Designing a nanobody against a glyoxalase/bleomycin resistance/dioxygenase superfamily protein

The binder covers a surface of this glyoxalase/bleomycin resistance/dioxygenase superfamily protein where strands, short helices and loops meet. Aromatic and aliphatic side chains lie there beside a loop rich in acidic and polar residues. All structures and binding outcomes described here come from computation, not experiment.

Target sequence: MSSKTNKIFVNLPVENLDRSVEFFTQLGYTFNPQFTDENATCMIISESIFAMLLVKPYFKGFTKKEIPNTTTDSEVIVALSADTRATVDELVDNAIKAGAKITNEPSDLGFMYSRSFQDLDGHLWEIVYMDESTVDEG

Starting nanobody sequence: QVQLQESGGGLVQAGGSLRLSCKASGITVSDNIMTWYRQAPGKERELVALINIYGNTYTVDSVKGRFTISRDNVQNTVYLEMNNLKPEDTAVYYCNAANFFEFLKYWGQGTQVTVSS

Modelled complex:
Amino acid sequence: MSSKTNKIFVNLPVENLDRSVEFFTQLGYTFNPQFTDENATCMIISESIFAMLLVKPYFKGFTKKEIPNTTTDSEVIVALSADTRATVDELVDNAIKAGAKITNEPSDLGFMYSRSFQDLDGHLWEIVYMDESTVDEG
Amino acid sequence: QVQLQESGGGLVQAGGSLRLSCKASGITVSDNIMTWYRQAPGKERELVALINIYGNTYTVDSVKGRFTISRDNVQNTVYLEMNNLKPEDTAVYYCNAANFFEFLKYWGQGTQVTVSS
Repeated sequence: MSSKTNKIFVNLPVENLDRSVEFFTQLGYTFNPQFTDENATCMIISESIFAMLLVKPYFKGFTKKEIPNTTTDSEVIVALSADTRATVDELVDNAIKAGAKITNEPSDLGFMYSRSFQDLDGHLWEIVYMDESTVDEG
Repeated sequence: QVQLQESGGGLVQAGGSLRLSCKASGITVSDNIMTWYRQAPGKERELVALINIYGNTYTVDSVKGRFTISRDNVQNTVYLEMNNLKPEDTAVYYCNAANFFEFLKYWGQGTQVTVSS
């Protein structure tokens, strides 16, 4: 039976919501204004992919566990596809201009091109272009 | 029409207790993340406690052990039980409801809590 799931909401804790909104706006993302206030917002990545940016006190309501210290610990890596190699570069270059840190050298395997960055709250992002003519699984 | 109506505020001596209520209409409290905020004069509004759709709760460190959030789904009401009150708890307390899947948030008008020394 195939999955009926058609949306993803990635909940990310942030230290300062206004700072995060400014950062991701510079990357070209928009936000759902009806959900946005001083404690939480909904970042629209695509029609079915969202990141919910939550100040840490609000995030704590979803878990009994501690929020990891992203300066010393990895949590997850959010990997997003891009349609072209140029889009990978544009998005990551804009992230660096907006204050992100470079985490790895670009990876170019011919069939795949990716670049990575760490955002202002230490969350790890990867932007990946995949040549569809060489991909066995879509 | 969605309404959140706070009640139960007032003047209380330090060390005393109050129970705030937030009666909801137009929404169901168990379908929303329900949050109590407060705003003291000259300060930014701050989160105090929340209860999510699964019944998990969080209370900020400054009131942990003194304040308890709870929910009554039959009465469609959320409570904030406030014990061992201190003058620094003086603020207007606001109820908030948020639904991630509908991308909607609602605010009450607030209820004043004043703790005298």

Numbering is sequential along each chain and follows no antibody scheme. Every change is made in the binder, and each mutant is compared with the template, the best design so far.

The first mutant is I33T+L50T+N52S+F100L. Ile33 in CDR1 packs on target Tyr58 and Phe62. In CDR2, Leu50 meets target Tyr58 and Gly61, and Asn52 hydrogen-bonds to that glycine's backbone. Phe100 in CDR3 lies against target Phe35, Met52, Leu54, Tyr58 and Phe62. This variant's predicted affinity is greatly decreased relative to the template. No reliable pose emerges. Shrinking all these side chains probably removes too much packing, though their separate effects are unknown.

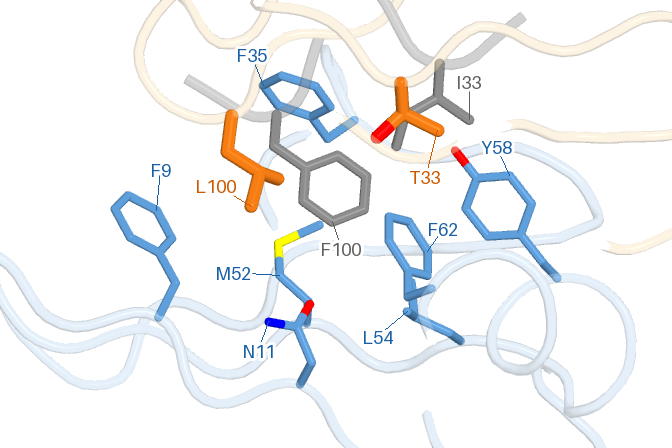
F100L and I33T near target Phe35, Tyr58 and Phe62, with old side chains gray, new ones orange and target residues blue. Each close-up shows one of several predicted models, with close polar atoms joined by dashes; the description keeps to bonds found in a majority of the models.

L104N replaces a CDR3 leucine that only grazes target Gln34 and Phe35. In this mutant, predicted recognition of the target is poorer than in the template. The binder's position becomes uncertain, which the loss of such light contacts does not explain.

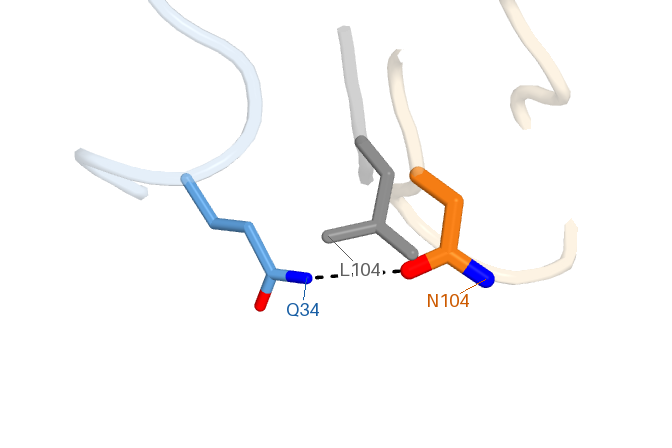
L104N beside target Gln34.

A98K+F103L alters CDR3, where Ala98 brushes target Phe35 and Tyr58, and Phe103 packs on target Phe9, Asn32, Phe35, Cys42 and Phe50. Per the model, the pair probably boosts affinity, and it becomes the template. Lys98 forms a salt bridge with target Asp37, hydrogen-bonds to the backbone of target Phe35, and packs on target Phe35, Ala40 and Tyr58. Leu103 meets target Phe9, Phe35, Cys42 and Met52. Binder Lys105 gives up its own bridge to Asp37 and bonds along the target backbone, while binder Phe101 leaves target Phe9. Lysine seems well suited to reach across a hydrophobic patch to an acid, but either change could supply the gain.

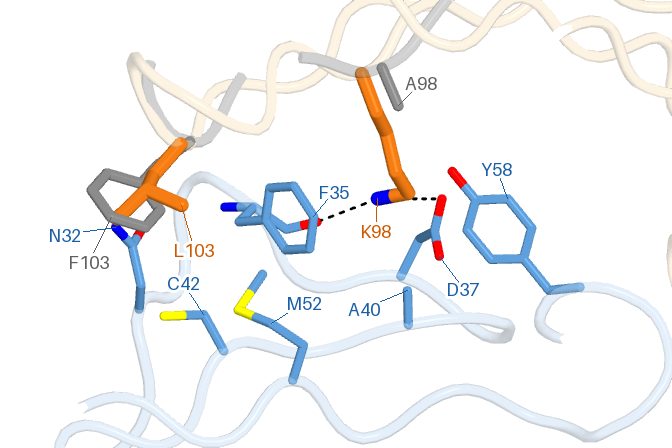
A98K and F103L among target Phe35, Asp37, Cys42 and Met52.

In T35S+L50N+F100G+L103R, Thr35 of CDR1, which lightly touches target Tyr58, changes along with Leu50 and the CDR3 residues lying against target Phe35 and Met52. The predicted affinity trails far behind that of the template. The complex cannot be placed with confidence. Glycine would leave a cavity and arginine would put a charge among nonpolar groups, both plausible causes.

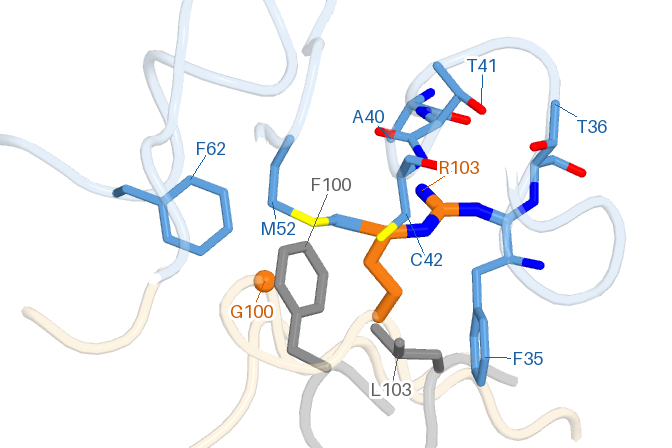
F100G and L103R near target Phe35, Cys42 and Met52.

Y58L replaces the binder's own Tyr58, a CDR2 residue resting on target Pro57, Lys60 and Gly61. With this change, predicted binding holds about steady, and the template is kept. Leucine retains the contacts with Lys60 and Gly61, suggesting that the aromatic ring is dispensable.

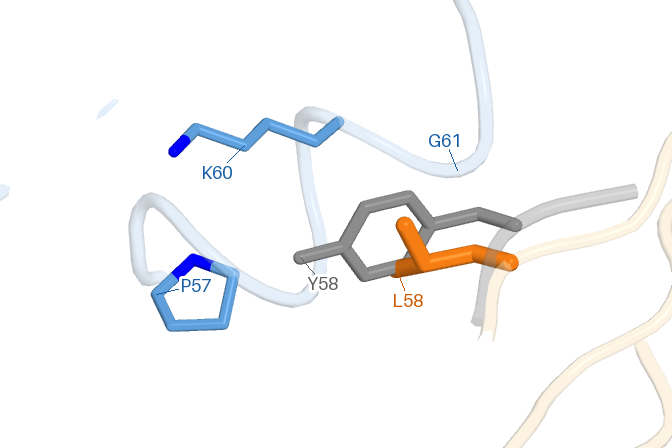
Y58L beside target Pro57, Lys60 and Gly61.

L50T changes only the leucine that packs on target Tyr58 and Gly61. The variant's computed affinity is decreased relative to the template. Threonine loses the tyrosine and scarcely reaches the glycine, so it is probably too short to cover this part of the helix.

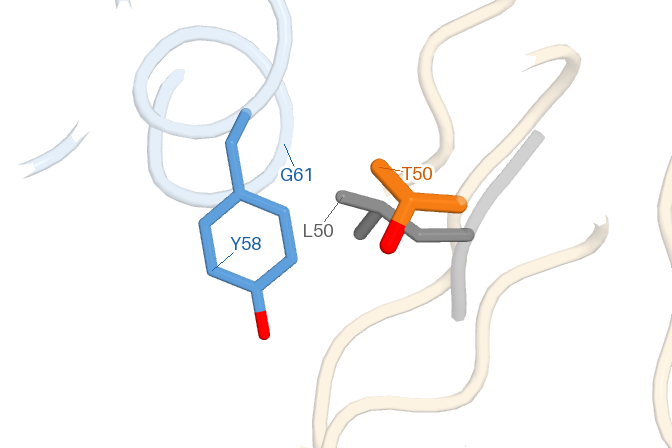
L50T facing target Tyr58 and Gly61.

Y58I+L103F replaces the tyrosine over target Pro57, Lys60 and Gly61, and the leucine against target Phe9, Phe35, Cys42 and Met52. In this mutant, predicted recognition is much poorer than in the template. No dependable pose is found. The starting design accommodates Phe103, so the ring may fit badly alongside Lys98, or Ile58 may be responsible.

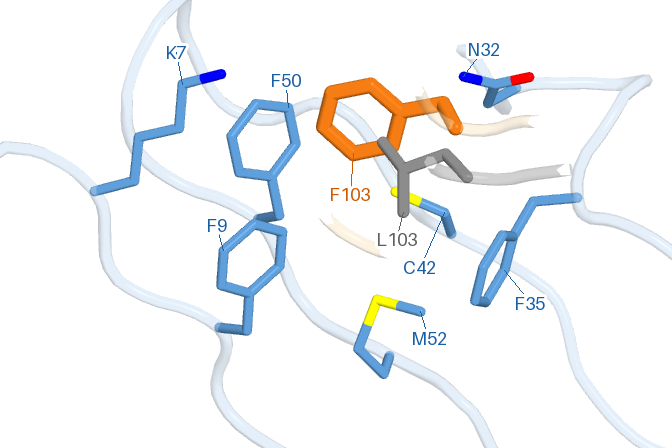
L103F among target Phe9, Phe35, Cys42 and Phe50.

K105P changes the CDR3 lysine that hydrogen-bonds to the backbone of target Pro33 and Thr36, pairs its main chain with target Gln34, and packs on target Phe35, Thr36 and Asp37. Per the model, it probably lowers affinity sharply. The pose is uncertain. Proline lacks an amide hydrogen and restricts the backbone, which may distort the loop.

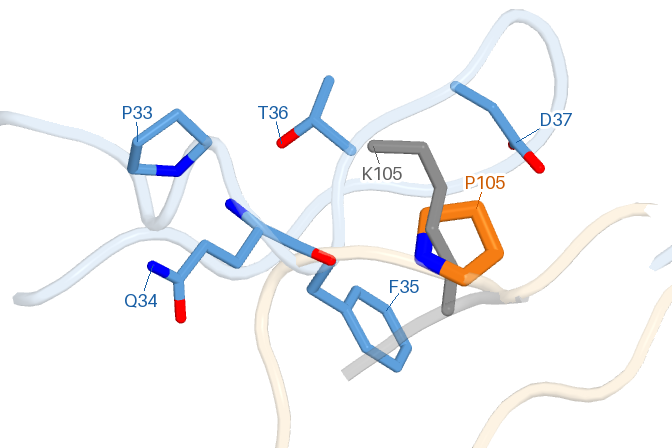
K105P laid onto the earlier design's pose, beside target Pro33 through Asp37.

I33V trims the CDR1 side chain lying on target Tyr58 and Phe62. The predicted affinity exceeds that of the template, and Val33 is carried forward. Valine keeps both contacts, and binder Asn52 now also packs on target Phe62. The smaller side chain may let the neighboring loop settle closer.

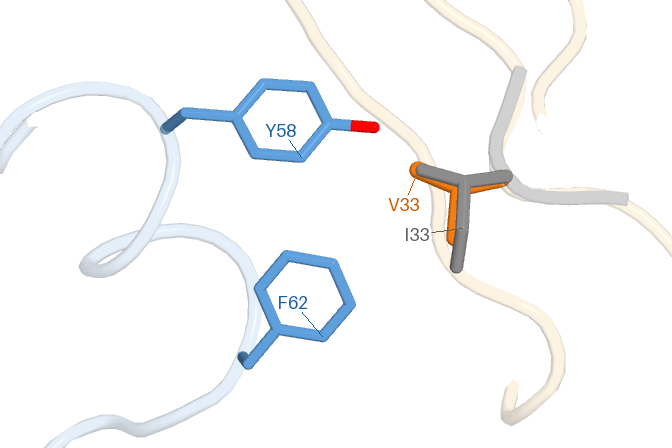
I33V against target Tyr58 and Phe62.

Y58A+N96K removes the binder ring over target Pro57, Lys60 and Gly61 and replaces Asn96, at the base of CDR3, which just reaches target Asp37. With these changes, predicted binding weakens greatly. No convincing complex results. Alanine may cover too little surface, or a second lysine may crowd Lys98 near the acid.

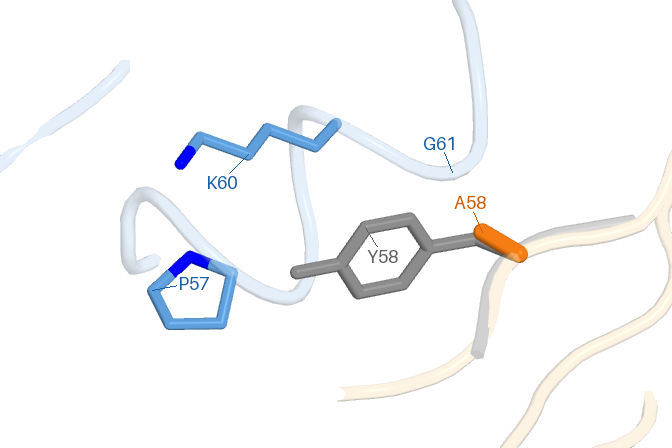
Y58A laid onto the earlier design's pose, near target Pro57, Lys60 and Gly61.

V33T+F100W changes two residues that both contact target Tyr58 and Phe62. The variant's modelled affinity is decreased relative to the template. Thr33 keeps both partners, but Trp100 loses target Tyr58, and binder Leu103 loses target Met52. The larger ring may disturb the packing, or the threonine hydroxyl may suit its aromatic surroundings poorly.

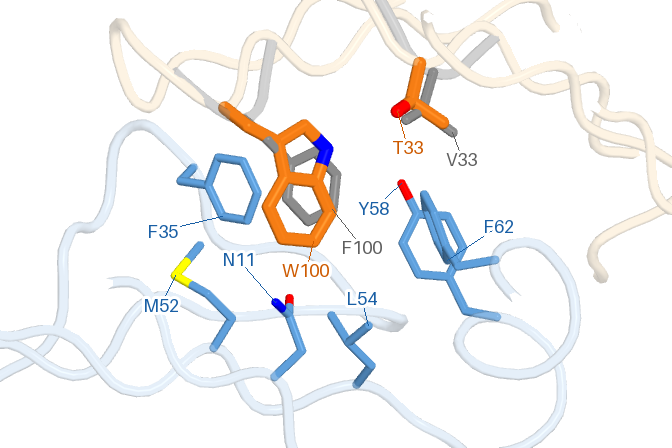
V33T and F100W near target Met52, Tyr58 and Phe62.

L50Y+F100Y puts tyrosines in place of the leucine on target Tyr58 and Gly61 and the phenylalanine on target Phe35, Met52 and Leu54. In this mutant, predicted recognition is far poorer than in the template. The binder has no well-defined position. Excess bulk at 50 or a buried hydroxyl at 100 could account for this.

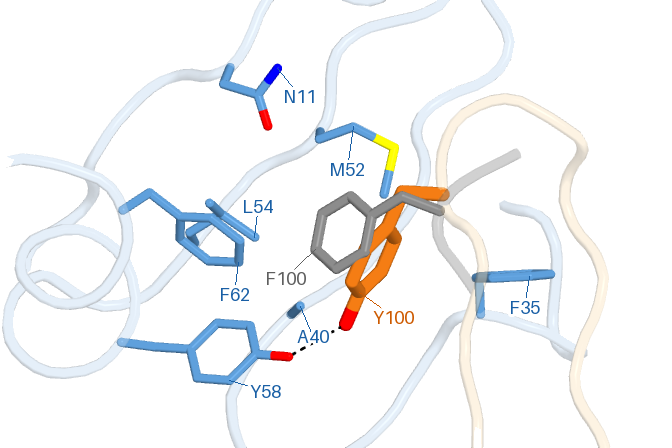
F100Y among target Phe35, Met52, Leu54 and Phe62.

L50T+Y58V shortens two CDR2 side chains that together cover target Pro57, Tyr58, Lys60 and Gly61. Per the model, it probably lowers affinity severely. Thr50 makes no lasting contact, and Val58 reaches only Gly61. Binder Asn52 also loses its packing on target Phe62, and binder Trp107 on target Asp37. The second shortening appears to compound the loss seen with L50T.

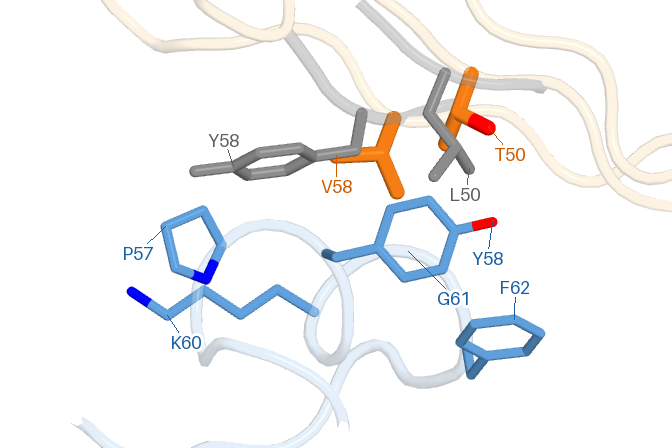
L50T and Y58V facing target Pro57, Tyr58, Lys60 and Gly61.

In T35M+T57S+N96H+L104I, Thr35 and Asn96 start with slight contacts to target Tyr58 and Asp37 respectively, Thr57 in CDR2 has no steady partner, and Leu104 packs on target Gln34. The predicted affinity falls far short of the template's. No trustworthy pose is obtained, and these sparse contacts do not reveal why.

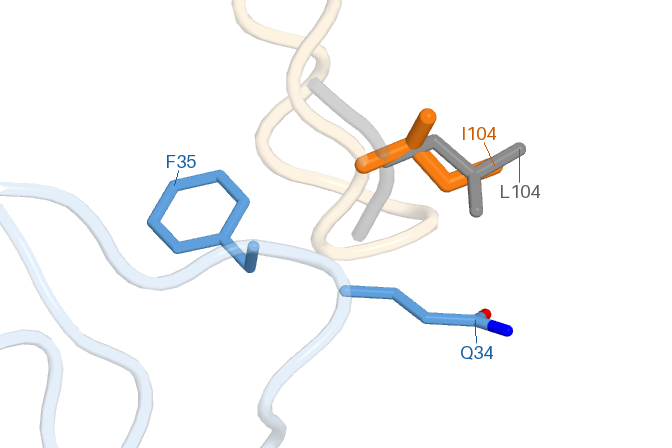
L104I laid onto the earlier design's pose, beside target Gln34 and Phe35.

L50I+Y58N+L104E+K105S changes the CDR2 pair covering target Pro57, Tyr58, Lys60 and Gly61, and the CDR3 pair running along target Pro33 through Asp37. With these changes, predicted binding improves greatly, and the mutant becomes the template. Ile50 keeps leucine's contacts, while Asn58 hydrogen-bonds to the backbone of target Pro57 and packs on target Lys60. Glu104 grazes target Phe35, and Ser105 packs on it without lysine's hydrogen bonds. Elsewhere, binder Thr35 packs on target Tyr58 as Lys98 leaves it, and framework Tyr37 gains a hydrogen bond and packing with target Asp37. The small serine may let the framework approach that acid, but no change can be credited alone.

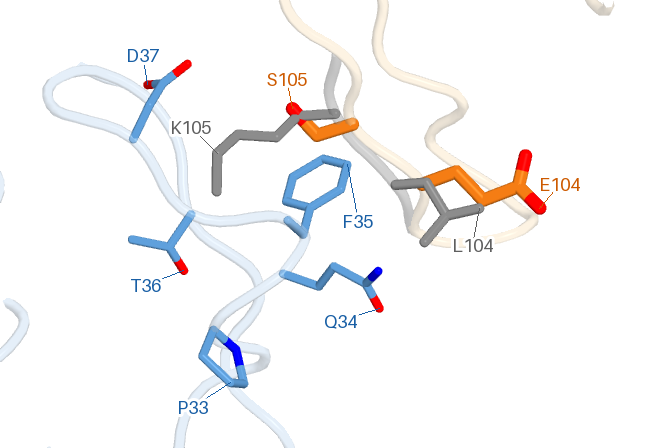
L104E and K105S along target Gln34, Phe35 and Asp37.

N96K+L103S replaces the asparagine at the edge of target Asp37 and the leucine now against target Phe35, Cys42, Phe50 and Met52. The variant's predicted affinity is greatly decreased relative to the template. Its pose is unreliable. Serine would leave the hydrophobic patch uncovered, although Lys96 may also contribute.

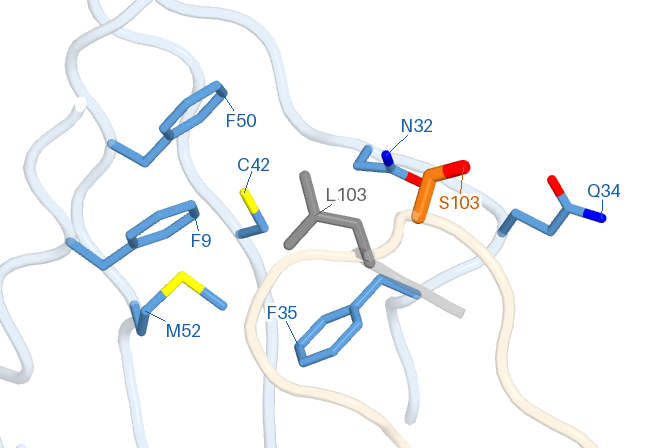
L103S laid onto the earlier design's pose, near target Phe35, Cys42, Phe50 and Met52.

S105T adds a methyl group to the serine resting on target Phe35. In this mutant, predicted recognition is poorer than in the template. Thr105 hydrogen-bonds to the backbone of target Gln34 and Phe35, binder Asn96 bonds to target Asp37, and Lys98 regains target Tyr58. However, framework Tyr37 loses target Asp37, and framework Arg45 no longer packs on target Glu38. These losses seem to outweigh the new bonds.

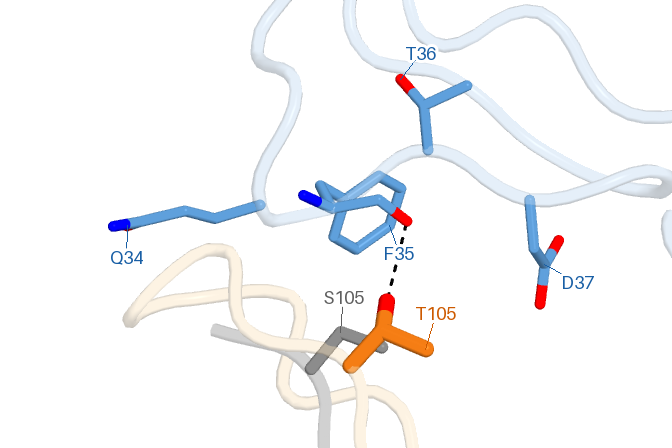
S105T beside target Gln34, Phe35 and Asp37.

The best design overall is I33V+L50I+Y58N+A98K+F103L+L104E+K105S, which has a confidently modelled interface and is predicted to bind far better than the starting nanobody.

Final sequence: QVQLQESGGGLVQAGGSLRLSCKASGITVSDNVMTWYRQAPGKERELVAIINIYGNTNTVDSVKGRFTISRDNVQNTVYLEMNNLKPEDTAVYYCNAKNFFELESYWGQGTQVTVSS

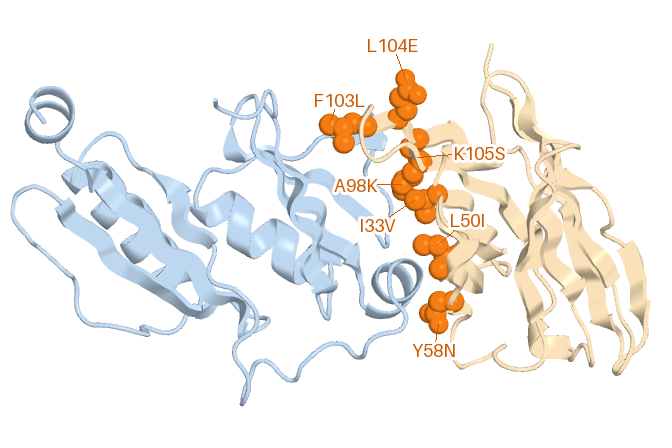
The final complex, with the target pale blue, the binder pale orange and side chains that differ from the start as orange spheres.

The predictions favor a binder that covers the target's hydrophobic surface with closely fitting nonpolar side chains: Phe100 and Leu103 around target Phe35 and Met52, Phe101 on target Phe9, Val33 on target Tyr58 and Phe62, and leucine or isoleucine at 50 over target Tyr58 and Gly61. Around this core they favor polar partners. Binder Asn52 and Asn58 bond to the helix backbone, while binder Lys98, Tyr37 and Arg45 engage target Asp37, Glu38 and Asn39. Serine is preferred to threonine at 105, and glutamate is accommodated at 104.

The predictions argue against threonine at 50, asparagine at 104 and proline at 105. Replacing Phe100 or Asn96, or placing a polar residue at 103, also accompanies weaker predicted binding, although these changes are only tested in combination.